The target is a helix-turn-helix type 11 domain-containing protein from Enterococcus italicus, possibly just one domain of the full protein.

Target sequence: MQELTIIEQSVLELIPRGGAVKRSASEIASLVGLERRDIQAVVNRLVKKGVPIVAKRDGRYIERGYYIATTEEERTKGLISLKRQQKDTEERIKLVEHADLKNWENNLKRAVSE

The starting design is a 68-residue minibinder: QPASPEEKEYGRRTIKRFITQMLRRKAGTLSAAELRARLDKALRDFAKVLTAEDRAELERVLREVLAR

Folding the sequences together gives this model.
Amino acid sequence: MQELTIIEQSVLELIPRGGAVKRSASEIASLVGLERRDIQAVVNRLVKKGVPIVAKRDGRYIERGYYIATTEEERTKGLISLKRQQKDTEERIKLVEHADLKNWENNLKRAVSE
Amino acid sequence: QPASPEEKEYGRRTIKRFITQMLRRKAGTLSAAELRARLDKALRDFAKVLTAEDRAELERVLREVLAR
């Protein structure tokens, strides 16, 4: 068994199994007396250790909830949001990479005024 | 949204359980000084959650495991 720190064990215990219930990073942070950012870091470490933690999304950006996928369906559904984020990031990189460094501002002013 | 009293109680008990388990499991492999350091770190890490009663209980557990 991989050895987990007490923080990692505590956070892992507090992440619901299955997608019926979710718990946000903020909720977990409140329960263990840490900050939201700390919980995100712990979740990343747990994923690197092989825990199938996914985020439940229901079409709203302001709500996030973690759960542990228990079926292939839950795993696939949980990854849809992450894969969409990856695609959006890749597109943003391409857009910035190909932006016209010399003329972007003039081009934008022309698109606004007639 | 703040956690309910019940959720906070579950979180507090969960943390206390894992600290106790660490002390008992590591007592056979760590020195007294190392166990003390581990408990002190845990008490600092969870200071916002553990009560004074919890801390006293964990100190008793440390004394118990070291008394052997």

The site on the target is largely helical. Ile6, Ile7, Leu14, Leu31 and Val32 offer hydrophobic surface, alongside polar Gln9, Ser10 and Ser30 and charged Glu3, Glu13, Arg23, Glu27 and Glu35. The binder meets it with its first and second helices and nearby loops. All the structures and binding outcomes here are computed, and none comes from an experiment.

What happens with leucine in place of the binder's Lys26? Predicted binding is weaker. Lys26, on the first helix, forms a salt bridge with the target's Glu3, while the leucine variant has no reliable pose. A greasy side chain may be ill suited to this charged spot, though the cause is uncertain.

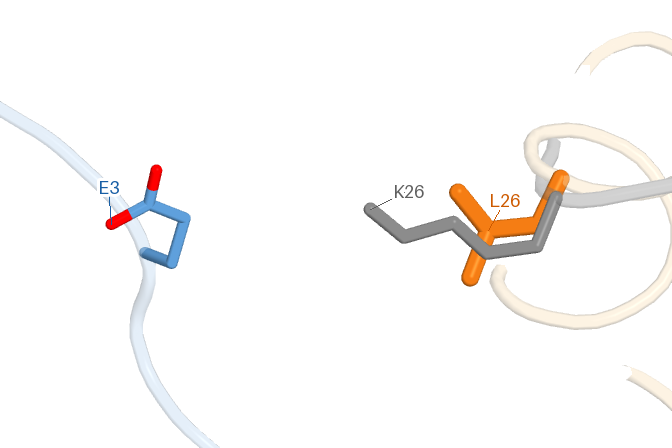
Leucine in place of Lys26 near Glu3, with the old side chain in gray, the new one in orange and target residues in blue. The close-ups each come from a single predicted structure, whose polar contacts are dashed; only those that persist from model to model count as bonds in the text.

How about glycine in place of Asp45, on the second helix? This variant ranks lower than the starting design. The aspartate only grazes the target's Ile7 and Leu34, and glycine makes no lasting contact. With so little contact to lose, the cost may come from glycine's tendency to loosen a helix.

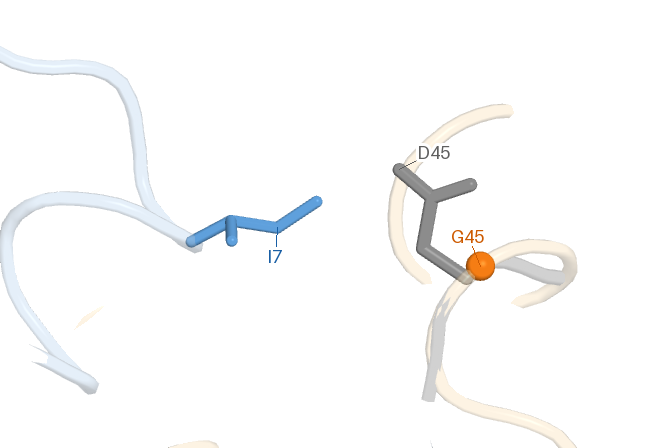
Glycine in place of Asp45, with the target's Ile7.

What if that glycine at 45 comes with aspartate in place of Glu7? The pair is predicted to be harmful. Glu7, on the first helix, brushes the target's Arg23 and Leu31, and the shorter aspartate forms a salt bridge with Arg23. Gly45 again has no steady contact, and the binder's Lys48 loses its salt bridge with the target's Glu35. Since the glycine ranks lower by itself, the aspartate's own effect is unclear.

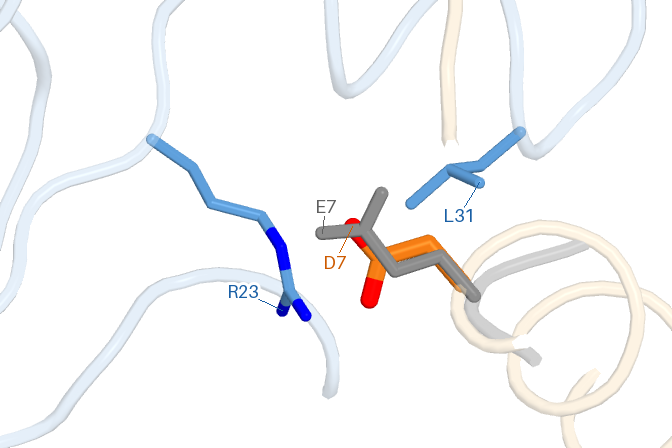
Aspartate in place of Glu7, with the target's Arg23 and Leu31.

How does asparagine fare in place of Lys26? Predicted binding is about the same, and the starting design stays. Asparagine gives up the salt bridge with the target's Glu3 and holds no other contact. That bridge therefore looks dispensable, and leucine's trouble here more likely reflects its own chemistry than the missing charge.

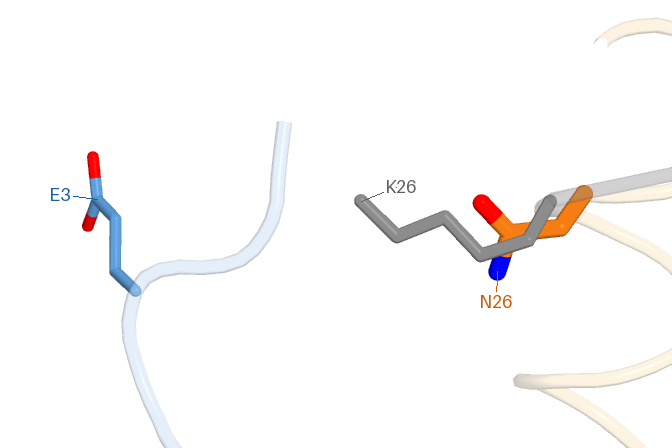
Asparagine in place of Lys26, with the target's Glu3.

What does tyrosine do in place of Thr14? It ranks far lower. The compact threonine, midway along the first helix, rests against the target's Glu13, and with tyrosine the binder cannot be placed confidently. A plausible reading is that the large ring has no room where the two helices meet.

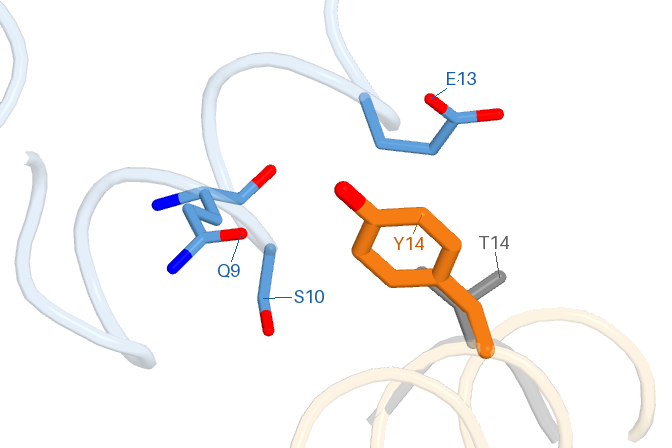
Tyrosine in place of Thr14, overlaid on the earlier design's pose, with the target's Gln9, Ser10 and Glu13.

And methionine in place of Glu7? Predicted binding is stronger, making this the best design so far. Where glutamate only skims the target's Arg23 and Leu31, methionine settles against Leu31. A flexible, nonpolar side chain probably covers that leucine better than a carboxylate that prefers water.

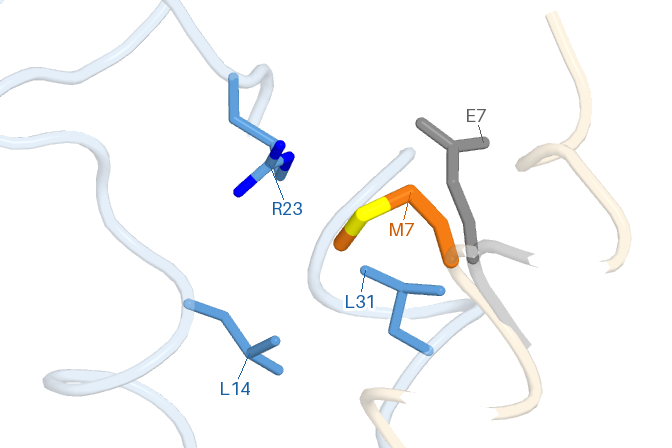
Methionine in place of Glu7, with the target's Leu14, Arg23 and Leu31.

With Met7 carried forward, what comes of glutamine in place of Arg36? The variant ranks higher, and the mutation is kept. Neither residue at this position on the second helix has a stable contact with the target, so the interface offers no explanation. An effect on the binder's own fold or charge is possible.

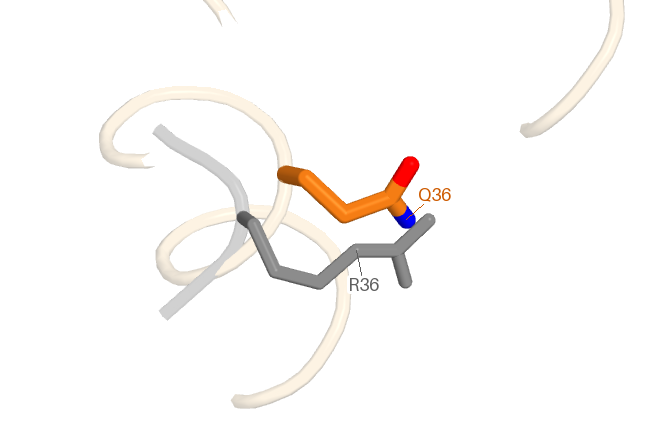
Glutamine in place of Arg36, with no target residue near enough to show.

What about proline in place of Ala3 together with alanine in place of Gly11? The combination is predicted to be helpful, and both mutations join the best design so far. In the opening loop, Ala3 hardly reaches the target's Ser30 and Leu31, whereas proline lies against both and Glu27. On the first helix, Gly11 just grazes Leu31, while alanine's methyl group meets both Leu14 and Leu31.

Nearby, the binder's Met7 picks up the target's Arg23, Lys8 leans on Leu31, and Gln1 gains a backbone hydrogen bond to Tyr61. The binder's Arg17 loses its salt bridge with Glu13. Both mutations plausibly fill gaps and stiffen the backbone, but the credit cannot be divided between them.

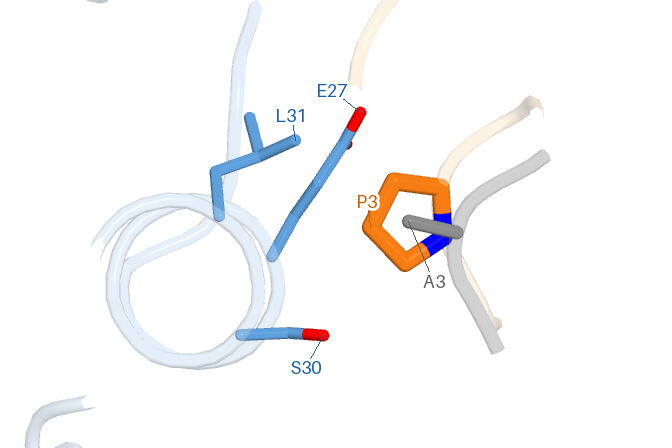
Proline in place of Ala3, with the target's Glu27, Ser30 and Leu31.

How does tyrosine behave in place of Phe46? Predicted binding weakens. From the second helix, phenylalanine covers the target's Ile6, Ile7, Ser10 and Val32. Tyrosine keeps the isoleucines and hydrogen bonds to the backbone of Ile7, but lets go of Ser10 and Val32. The binder's Pro3, Phe18 and Asp45 also lose some packing. Accommodating the hydroxyl seems to shift the ring out of a snug, mostly nonpolar seat.

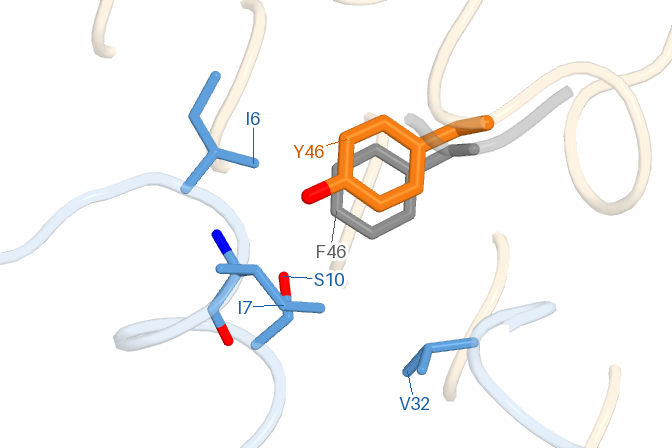
Tyrosine in place of Phe46, with the target's Ile6, Ile7, Ser10 and Val32.

What about arginine in place of Lys48, in the loop after the second helix? It is predicted to be harmless but brings no gain, so lysine stays. Both residues lie against the target's Gly33 and form a salt bridge with Glu35, suggesting that either long, positive side chain serves. The hydrogen bond from the binder's Gln1 to Tyr61 disappears at no apparent cost.

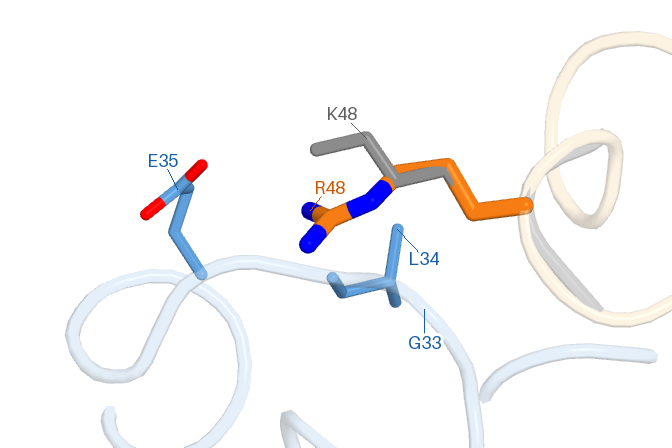
Arginine in place of Lys48, with the target's Gly33, Leu34 and Glu35.

What follows from tyrosine in place of Met7 plus asparagine in place of Ile15? Predicted binding is much weaker. Tyrosine keeps methionine's contacts with the target's Arg23 and Leu31, reaches Leu14 and adds a hydrogen bond to Arg23. On the same helix, asparagine trades isoleucine's packing against Val32 for a hydrogen bond to Ser10. Meanwhile the binder's Tyr10 and Ala11 come off Leu14, and Pro3 comes off Ser30. Crowding by the ring, lost hydrophobic cover at 15, or both could be responsible.

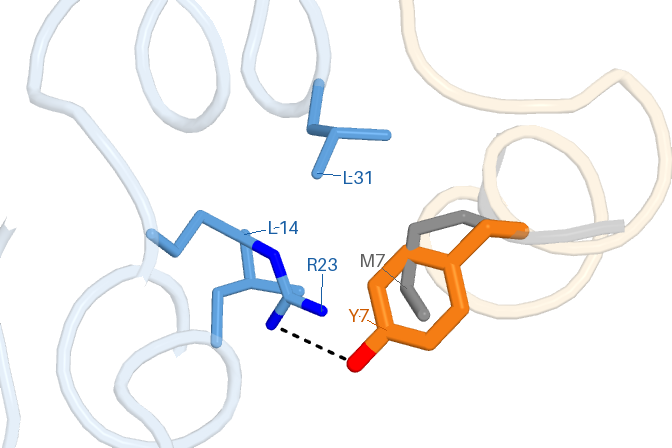
Tyrosine in place of Met7, with the target's Leu14, Arg23 and Leu31.

What does methionine do in place of Ala11? The ranking is essentially unchanged, and alanine remains. Methionine touches the target's Leu14 and Leu31 as alanine does and extends to Ser10. However, the binder's Met7 loses Arg23, Tyr10 loses Leu14, and Gln1 loses Tyr61. The longer side chain appears to gain about as much as its neighbors give up.

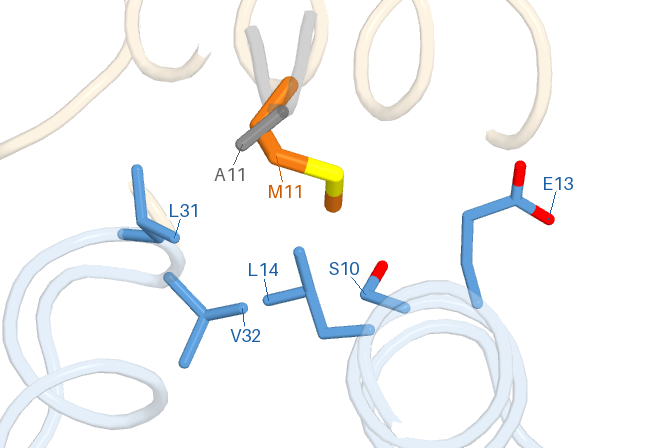
Methionine in place of Ala11, with the target's Ser10, Glu13, Leu14, Leu31 and Val32.

How does glutamine fare in place of Ile15? This mutation is predicted to be harmful. Isoleucine sits against the target's Val32, while glutamine makes only glancing contact with Val32 and Ser10. The binder's Phe46 also slips off Ser10, Met7 off Arg23 and Gln1 off Tyr61. Both polar replacements at 15 appear in lower-ranking variants, which suggests that Val32 needs a hydrophobic partner here.

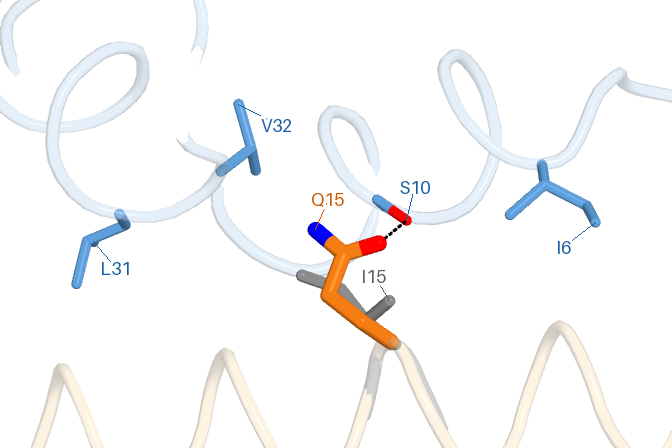
Glutamine in place of Ile15, with the target's Ile6, Ser10, Leu31 and Val32.

And leucine in place of Pro3? It ranks about level with the best design so far, which keeps its proline. Leucine holds on to the target's Glu27 and Leu31 but not Ser30, and the binder's Gln1 and Phe46 lose Tyr61 and Ser10, respectively. Nonpolar contact at this edge seems sufficient, even without proline's rigid ring.

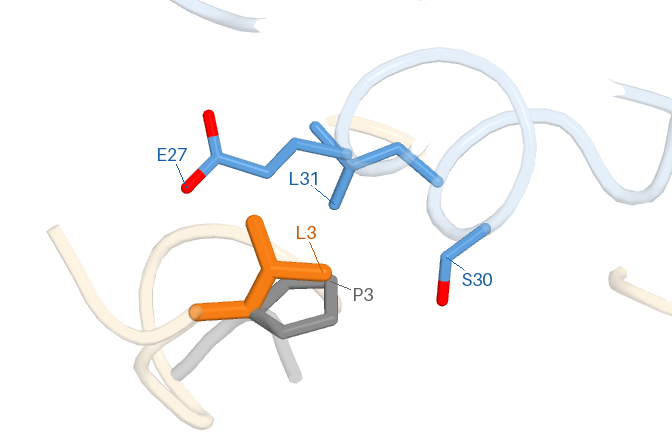
Leucine in place of Pro3, with the target's Glu27, Ser30 and Leu31.

What happens with valine in place of Lys8, on the first helix? Predicted binding hardly changes, and valine is not adopted. Lysine rests on the target's Leu31, probably through its long hydrocarbon stem, while the shorter valine scarcely reaches it. The binder's Gln1 again loses its bond to Tyr61. Neither contact appears essential.

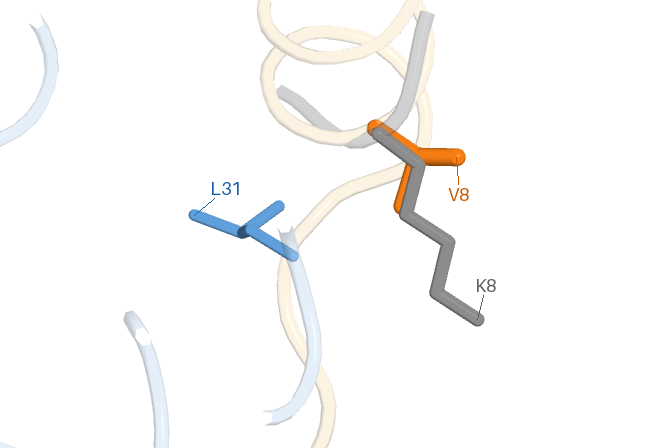
Valine in place of Lys8, with the target's Leu31.

What about glutamate in place of the same Lys8? The charge reversal is predicted to be harmless, with no benefit, so lysine remains. Glutamate lies against the target's Leu31 as lysine does, though the binder's Phe46 loses touch with Ser10. With positive, negative and nonpolar residues ranking alike, position 8 looks permissive.

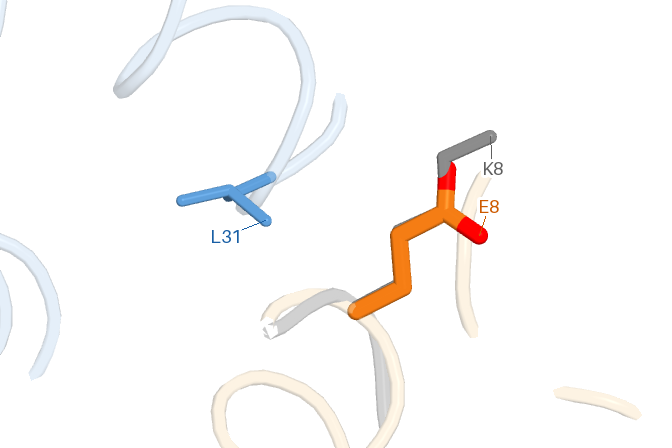
Glutamate in place of Lys8, with the target's Leu31.

What comes of tyrosine in place of Pro3 along with asparagine in place of Val49? The variant ranks far lower. Tyrosine keeps proline's contacts with the target's Glu27 and Ser30 but loses Leu31. In the loop after the second helix, asparagine still touches Val32 as valine does and adds a hydrogen bond to the backbone of Leu31. Yet the binder's Phe46 comes away from Val32, and Gln1 from Tyr61. Poorer hydrophobic cover of Leu31 and Val32 is a likely cause, though neither mutation can be singled out.

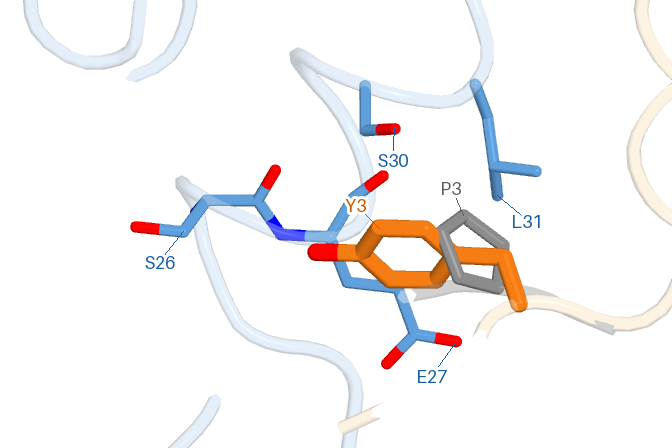
Tyrosine in place of Pro3, with the target's Ser26, Glu27, Ser30 and Leu31.

The best design overall carries Pro3, Met7, Ala11 and Gln36. It ranks far higher than the starting design, and its interface is predicted with confidence.

Final sequence: QPPSPEMKEYARRTIKRFITQMLRRKAGTLSAAELQARLDKALRDFAKVLTAEDRAELERVLREVLAR

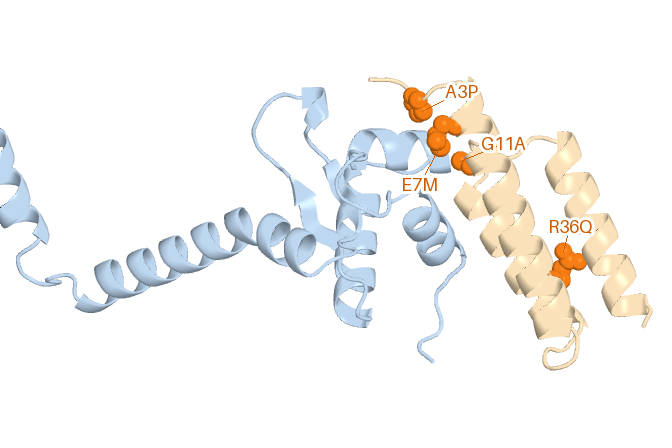
The whole final complex, with the target in pale blue, the binder in pale orange and side chains that differ from the start as orange spheres.

For this target, the predictions favor close nonpolar packing along the hydrophobic surface. The binder's Pro3, Met7 and Ala11 gather around the target's Leu31, with leucine acceptable at 3 and methionine at 11. Ile15 and Val49 cover Val32, and Phe46 bridges from there to Ile6 and Ile7. The binder's Phe18, against Gln9, Ser10 and Glu13, and its Ile19 and Met22, against Ile6, complete the packing, while Tyr10 hydrogen bonds to Glu13, although these positions are untested.

The rim is more forgiving in the predictions: binder position 8 takes varied side chains, 26 takes lysine or asparagine, and 48 pairs with the target's Glu35 through lysine or arginine. Glutamine is favored over arginine at 36 for reasons the contacts do not reveal. The predictions argue against a bulky ring at 14, a polar residue at 15, a hydroxyl on the ring at 46, leucine at 26 and glycine at 45. Above all, they disfavor gaining a hydrogen bond at the expense of hydrophobic packing.